The target is the Divergent AAA domain protein from Lachnospiraceae, possibly a single domain of it.

Target sequence: MPINADNLSKSADKVSKNADNLSAQYRLILNYVKENKKITSHQAELLLKVKQRRAREILSKMTQSGMLKKQGAYRSTIYVMNDRM

Starting antibody Fv, numbered sequentially along each chain: VH: DVQLVESGGGLVQPGGSLRLSCTVSGISLSSADMTWVRQAPGKGLEYIGYISTGGSTSYADSVKGRFTISKDTSKNTVYLQMNSLRAEDTAVYYCARQLEGMYATPLWGQGTLVTVSS VL: DIQMTQSPSTLSASVGDRVTITCQSSQNLGDSNYLSWYQQKPGKAPKLLIYWADFLLSGVPSRFSGSGSGTEFTLTISSLQPDDFATYYCAGARSTPLVTFGQGTKLEIK

Co-folded model of the target and the binder:
Amino acid sequence: MPINADNLSKSADKVSKNADNLSAQYRLILNYVKENKKITSHQAELLLKVKQRRAREILSKMTQSGMLKKQGAYRSTIYVMNDRM
Amino acid sequence: DVQLVESGGGLVQPGGSLRLSCTVSGISLSSADMTWVRQAPGKGLEYIGYISTGGSTSYADSVKGRFTISKDTSKNTVYLQMNSLRAEDTAVYYCARQLEGMYATPLWGQGTLVTVSS
Amino acid sequence: DIQMTQSPSTLSASVGDRVTITCQSSQNLGDSNYLSWYQQKPGKAPKLLIYWADFLLSGVPSRFSGSGSGTEFTLTISSLQPDDFATYYCAGARSTPLVTFGQGTKLEIK
Repeated sequence: MPINADNLSKSADKVSKNADNLSAQYRLILNYVKENKKITSHQAELLLKVKQRRAREILSKMTQSGMLKKQGAYRSTIYVMNDRM
Repeated sequence: DVQLVESGGGLVQPGGSLRLSCTVSGISLSSADMTWVRQAPGKGLEYIGYISTGGSTSYADSVKGRFTISKDTSKNTVYLQMNSLRAEDTAVYYCARQLEGMYATPLWGQGTLVTVSS
Repeated sequence: DIQMTQSPSTLSASVGDRVTITCQSSQNLGDSNYLSWYQQKPGKAPKLLIYWADFLLSGVPSRFSGSGSGTEFTLTISSLQPDDFATYYCAGARSTPLVTFGQGTKLEIK
């Protein structure tokens, strides 16, 4: 799609909407971890009402962003607050 | 474990050019939005611009056309190319990590001083 | 586009005081309230305290709190400690990652 004033405006609106949705999901997860000290992908699945694959994707984004820290491996994987954020 | 280190500051004459570097460790630039913020001596913070994970950039009006933000993901380094420098560009320049979905910068470098003077 | 106006510019207070700093946006920041608060001490980089207007960053003391929505936002320190004397900045964003800082509030010991 060629970039011009109209296309740029529509692209900016889409970016804002996606950021707002992601902000809401992050806020839910961060509040949960603040209260419960940890979250698993299954708990995120239930909390966000999304499929397990999507929950893992969101947690992975939060870990890569430094909001969470991943601990454990495989079936014992948990996510906690990243104190060094 | 994430760390940002600015370098390349120094004394430069008006009209000159200077390139600042921000070396990032602990996270890949392919997953991090980065921003440059400056602070003139005794003054407040001024946003300069950002670079997204995909390489999209945006600039404050005060530097648009003179400053360019770029990155080299293989070196995990963000650059600020400053051209046509003016006395009012004298400041400490910080790189900072901006978090997706938050529009906030929880992690800052310690800054590098740029002095534009004859 | 967005202007952020802080008040007061300078605030004198004693240890133990409750202090309030306000930040006003020229535009409604929307439901997501992309408004953050930073603390800066001389010779140091700014430190993020609060984001999303009222969300306290992990590791920040609970005496710090944020409130507000739309165009008016407040940072409160419930019981001022010696470590809190610093300059405070708000920063706002709306629909883009472009952030605008307020001009700062210097909090000084009385």

All structures and binding changes described here are computed predictions, with none measured at the bench.

The first variant, VH G101I/VL F55W, is predicted to bind about as tightly as the starting design, which remains the parent. In CDR-H3, G101 makes a backbone hydrogen bond to target S23, whereas isoleucine packs against target Y26, K61, S65 and M67. In CDR-L2, tryptophan keeps the phenylalanine's contacts with target R27 and L30 and trades K34 for N31. The pose shifts and VH E100 loses target L22, among other changes, so gains and losses may cancel.

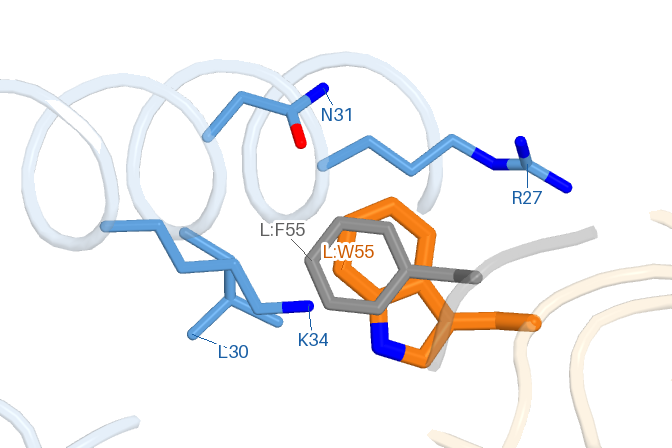
VL F55W beside target R27, L30, N31 and K34, with the old side chain in gray, the new one in orange and target residues in blue. Each close-up shows one of several predicted models, with close polar atoms joined by dashes; only those that persist from model to model count as bonds in the text.

VH T53S/Y103F leaves the modelled interaction essentially unchanged, and the parent stays. Neither threonine nor serine at 53, in CDR-H2, makes steady contact with the target. In CDR-H3, Y103 only grazes target A19, while phenylalanine packs against it. The tyrosine hydroxyl seems dispensable.

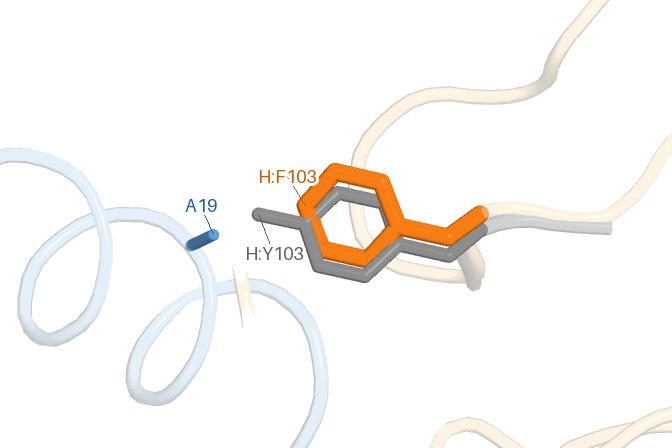
VH Y103F with target A19.

VH Y103L on its own is also expected to make little difference and is not kept. Leucine has no steady target contact, and VL Y34 loses its hydrogen bond to the backbone of target D20. Position 103 apparently contributes little, even when it holds a ring.

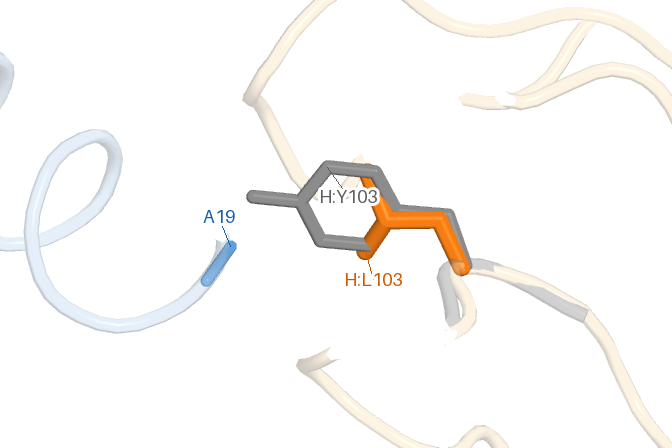
VH Y103L near target A19, with the old binder laid onto the new pose.

VH G101I/VL Y51R is predicted to bind far more weakly and is dropped. No reliable pose emerges, so the new contacts are unknown. Since I101 is tolerated alongside VL F55W, suspicion falls on the framework replacement. VL Y51 only brushes target L30, but an arginine there could bring unwelcome charge to a helix face that carries target R27 and K34.

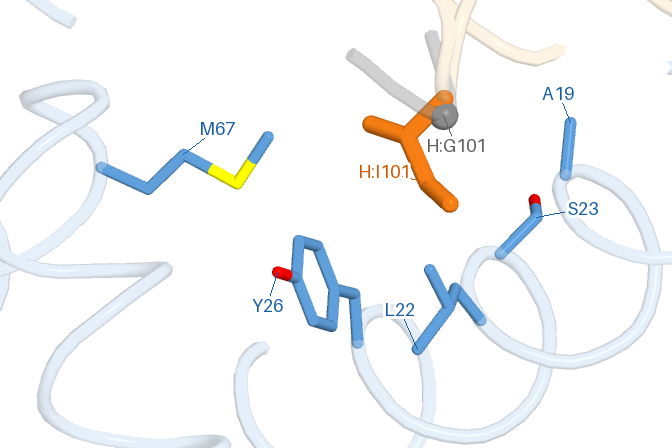
VH G101I among target A19, L22, S23, Y26 and M67.

With VH L99R/VL F55Y, the modelled interaction gets much weaker, so the parent is retained. L99, in CDR-H3, normally packs against target S65, M67 and M85, and F55 against target R27, L30 and K34. Both replacements add polar groups to packing sites, but without a trustworthy pose neither can be singled out.

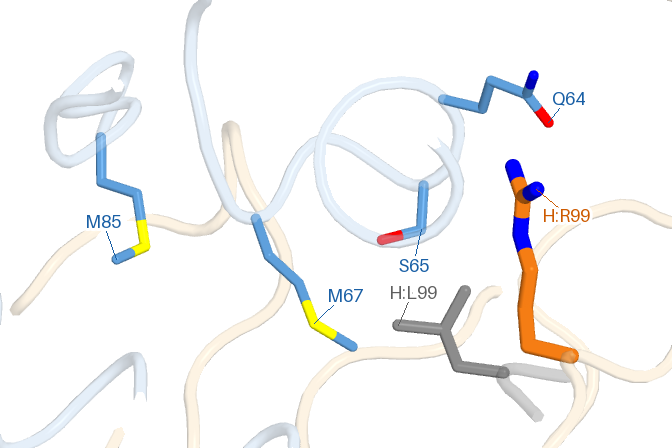
VH L99R with target Q64, S65, M67 and M85.

VH G101T/VL F55E is expected to hurt and is set aside. The placement of the complex becomes uncertain. Glutamate might seem to suit target R27 and K34, but it removes the ring that lies against them and covers target L30. That loss is a plausible cause, though the threonine at VH 101 may share the blame.

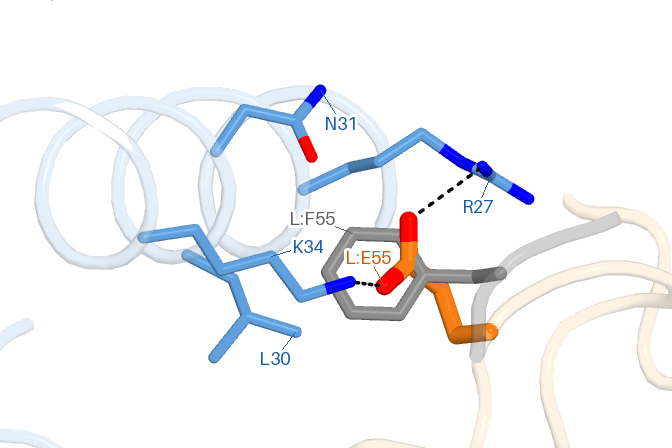
VL F55E facing target R27, L30, N31 and K34.

VH E100Y/VL F55Q is predicted to destabilize the complex severely and is not carried forward. In the parent, E100 of CDR-H3 rests against target L22, while the variant has no dependable pose. Tyrosine adds bulk and removes a charge, and glutamine takes away the ring at VL 55. Tyrosine, glutamate and glutamine at 55 all appear in unfavorable pairs, hinting at a preference for a nonpolar ring.

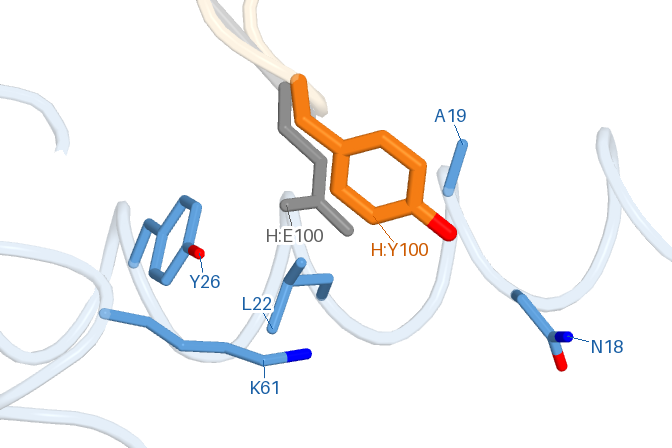
VH E100Y near target N18, A19, L22, Y26 and K61, with the variant laid onto the earlier design's pose.

Predicted binding holds level with VH A32S/VL L56P, and the parent is unchanged. VH 32, in CDR-H1, has no steady target contact before or after, and VL 56, in CDR-L2, only skims target K34 as either residue. Contacts from VH G101 and VL Y34 to target S23 disappear, as does VH I27 packing on target Q64, at no evident cost.

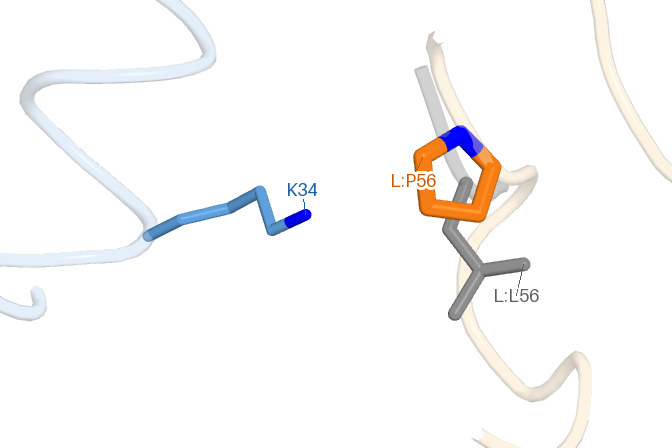
VL L56P with target K34.

VH L99R/Y103F is expected neither to help nor to hurt, and is not adopted. Arginine gives up the leucine's packing on target S65 and M85, but hydrogen bonds to the S65 backbone and lies against target G66 and M67. F103 again packs on target A19. Position 99 can therefore accommodate arginine, which suggests that VL F55Y, or its combination with R99, explains the earlier predicted loss.

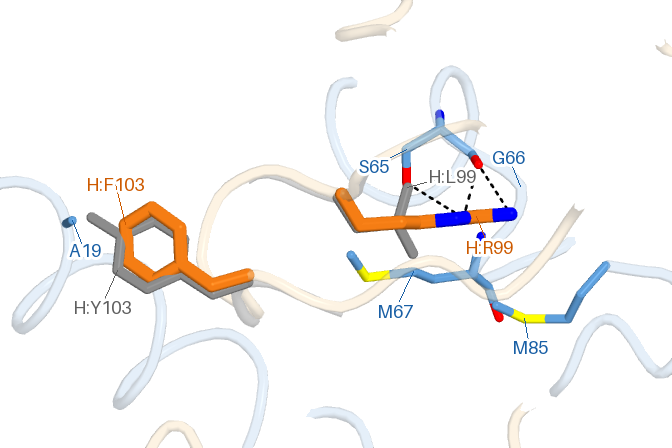
VH L99R and Y103F with target A19, S65, G66, M67 and M85.

VL Y34K/W52E is predicted to bind more weakly and is discarded. In CDR-L1, the parent's Y34 hydrogen bonds to target D20 and the A19 backbone, and packs against target S23. In CDR-L2, W52 spreads across target S23, Y26, R27 and L30, with hydrogen bonds to S23 and R27. The variant cannot be placed with confidence. Its charges look complementary to target D20 and R27, but probably cannot make up for so much lost surface.

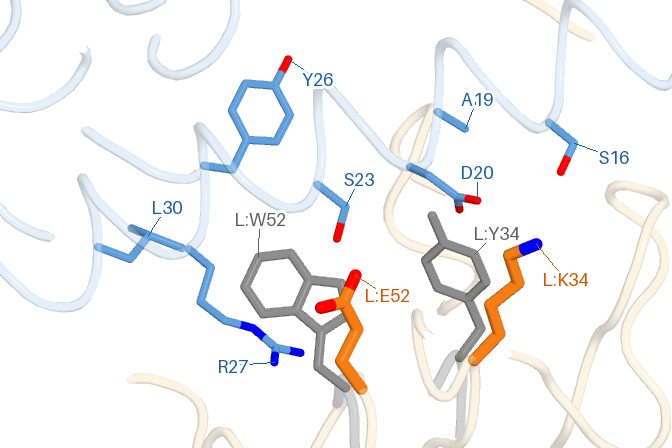
VL W52E and Y34K near target S16, A19, D20, S23, Y26, R27 and L30, with the variant laid onto the earlier design's pose.

For VL W52D/S95A, the modelled interaction is far weaker, and the parent stands. No convincing pose is found. S95, in CDR-L3, only rests against target S16, so the likelier cause is the exchange of a broad indole ring for a short, charged aspartate.

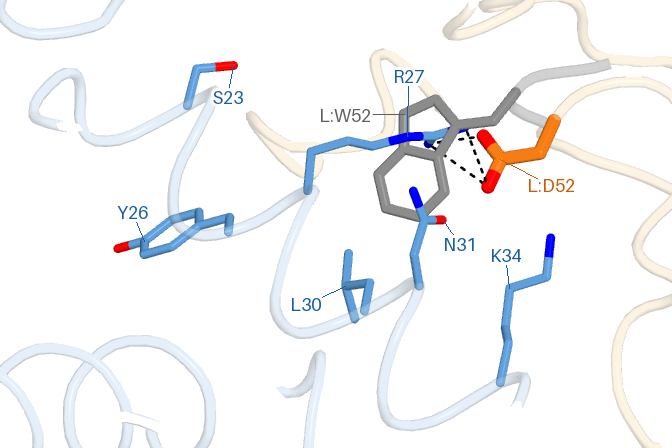
VL W52D with target S23, Y26, R27, L30, N31 and K34.

VH M102I/VL L56P has no clear effect on predicted binding and is not retained. M102, in CDR-H3, packs against target M67 and M85, while the shorter, branched isoleucine reaches only M67. Proline loses the faint contact of L56 with target K34, and VH R97 loses its hydrogen bond to the target S65 backbone. This edge of the interface appears forgiving.

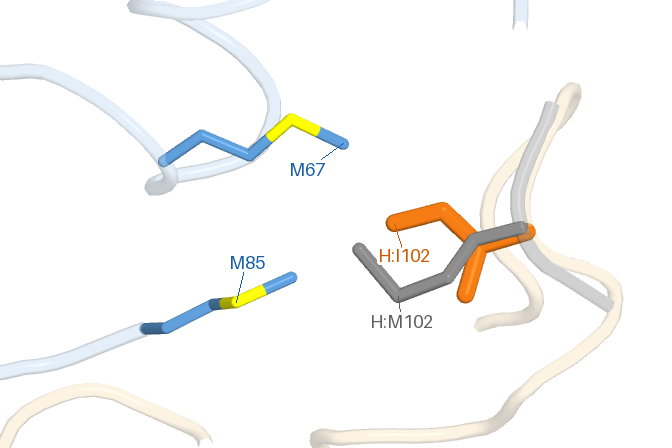
VH M102I with target M67 and M85.

VL W52S/S95T is predicted to destabilize the complex, so the starting design is still the parent. The pose is again unreliable. Serine is uncharged, which suggests that the trouble with replacing W52 goes beyond acidity: a small polar side chain cannot cover the target helix from S23 to L30. The threonine's share is not isolated.

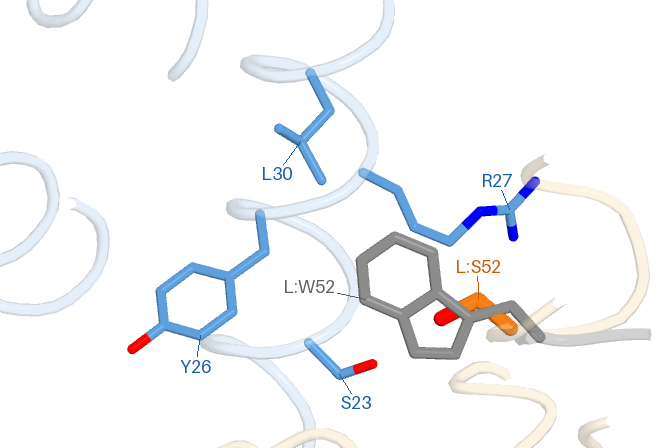
VL W52S beside target S23, Y26, R27 and L30.

With VH S58Y/VL P97Y, the modelled interaction gets stronger, and this variant becomes the parent. Neither position, in CDR-H2 and CDR-L3 respectively, contacts the target steadily before or after. Elsewhere, the hydrogen bond to target S23 passes from VL W52 to VL Y34, and VL D31 comes close to the like-charged target D20. These contacts do not explain the gain, and neither tyrosine can be credited alone.

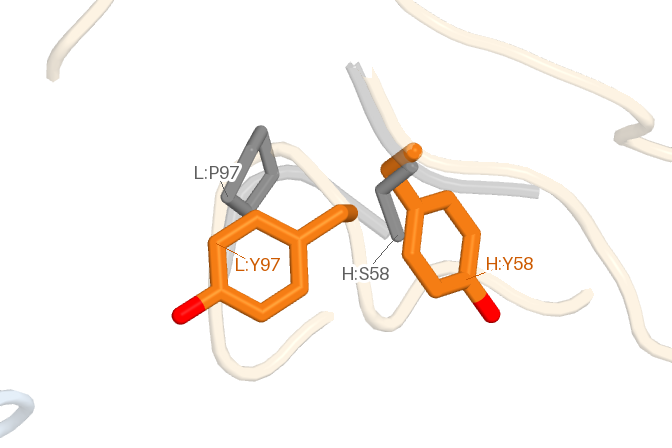
VL P97Y and VH S58Y, with the old binder laid onto the new pose and no target residue close enough to draw.

VH G101L is predicted to bind more tightly and is carried forward. Leucine keeps the glycine's backbone hydrogen bond to target S23 and adds packing against target A19, L22 and Y26 as the pose shifts. The gain belongs to this single replacement, probably because it covers a hydrophobic patch on the helix. Isoleucine and threonine bring no gain in their earlier pairs, perhaps because they branch next to the backbone, though their partners and parent also differ.

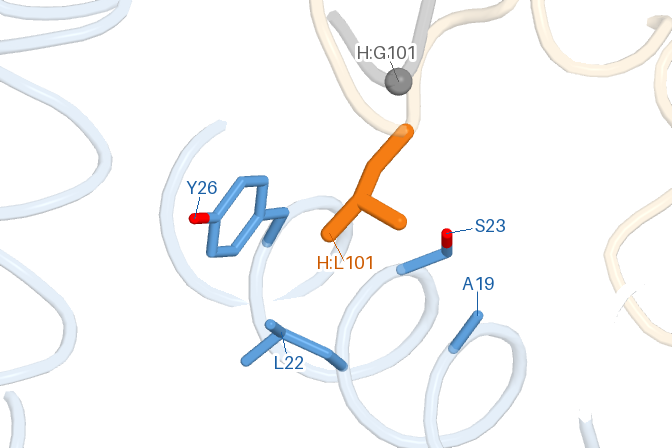
VH G101L with target A19, L22, S23 and Y26.

VH Y59K/VL S95T is expected to help, and both replacements enter the parent. VH 59, in CDR-H2, has no steady target contact as either residue. VL S95 has none in this parent either, but threonine packs against target D13. The pose shifts, VH Y50 and S56 now pack against target L8, and VH T57 forms a backbone-to-backbone hydrogen bond with it. Engaging this N-terminal loop plausibly outweighs the lost backbone hydrogen bond from VL W52 to target R27. The gain with T95 present also points to W52S as the problem in the earlier pair.

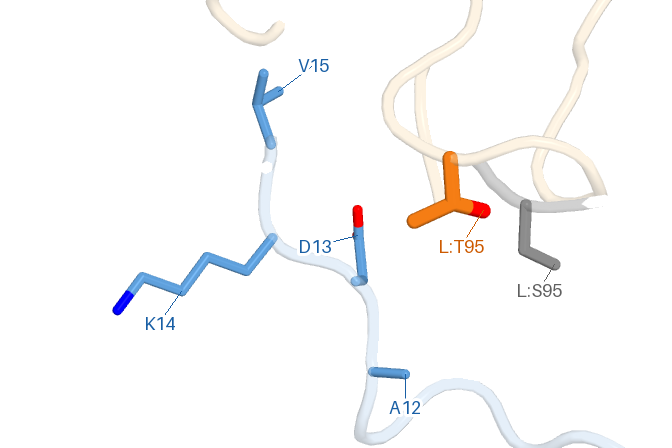
VL S95T with target A12, D13, K14 and V15.

VL Y34A/D54S is predicted to bind much more weakly and is rejected. In this parent, Y34 packs against target V15 and S23 and hydrogen bonds to target D20, S23 and the A19 backbone. D54, in CDR-L2, forms a salt bridge with target R27. The variant has no reliable pose, but its short side chains are unlikely to reproduce these interactions. Either loss could be responsible.

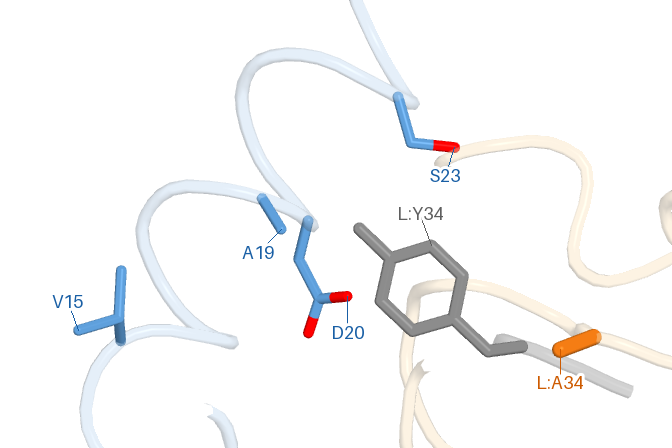
VL Y34A with target V15, A19, D20 and S23.

VH L99I/VL Y34R is predicted to stabilize the complex and replaces the parent. Isoleucine packs against target M67 and M85 just as leucine does. Arginine gives up the tyrosine's contacts with target A19 and S23, but keeps V15, hydrogen bonds to the target S16 backbone and forms a salt bridge with target D20. Nearby, VL S32 trades a hydrogen bond to the D20 backbone for packing. The salt bridge is the likeliest source of the gain, although it is not isolated. It also suggests that positive charge at 34 was not the flaw in VL Y34K/W52E.

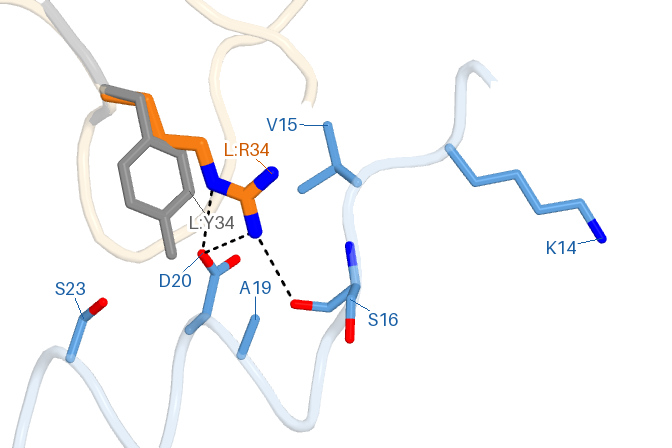
VL Y34R with target K14, V15, S16, A19, D20 and S23.

This variant is the best overall, carrying VH S58Y/Y59K/L99I/G101L and VL Y34R/S95T/P97Y. It has a confidently modelled interface and is predicted to bind far more tightly than the starting design.

Final sequence: VH: DVQLVESGGGLVQPGGSLRLSCTVSGISLSSADMTWVRQAPGKGLEYIGYISTGGSTYKADSVKGRFTISKDTSKNTVYLQMNSLRAEDTAVYYCARQIELMYATPLWGQGTLVTVSS VL: DIQMTQSPSTLSASVGDRVTITCQSSQNLGDSNRLSWYQQKPGKAPKLLIYWADFLLSGVPSRFSGSGSGTEFTLTISSLQPDDFATYYCAGARTTYLVTFGQGTKLEIK

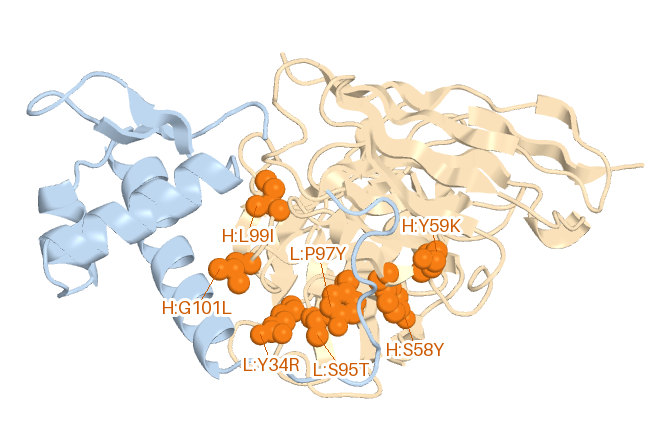
The whole final complex, with the target in pale blue, the binder in pale orange and side chains that differ from the start as orange spheres.

For this target, the predictions favor broad hydrophobic coverage of the helix from A19 to K34. VL W52 lies across target S23, Y26, R27 and L30, a nonpolar ring at VL 55 continues along the helix, and leucine at VH 101 covers target A19, L22 and Y26. Around this core they favor matched charges, with VL R34 against target D20 and VL D54 against target R27. Hydrophobic side chains at VH 99 and 102 suit target M67 and M85, though this patch tolerates variation, as do VH 103 and VL 56.

The favored design also holds the target's N-terminal loop. VH Y58 and VL Y97, at first without steady contacts, end up packing against target L8 along with VH Y50 and S56. VH T57 pairs with the loop's backbone, VH D61 and VL D1 form salt bridges with target K10, and VL R94 forms one with target D13.

The predictions argue against small or acidic residues at VL 52, polar replacements at VL 55, arginine at VL 51, and shortening VL 34 and 54 together. Each warning comes from paired replacements without a reliable pose, so the blame on any one residue remains an inference.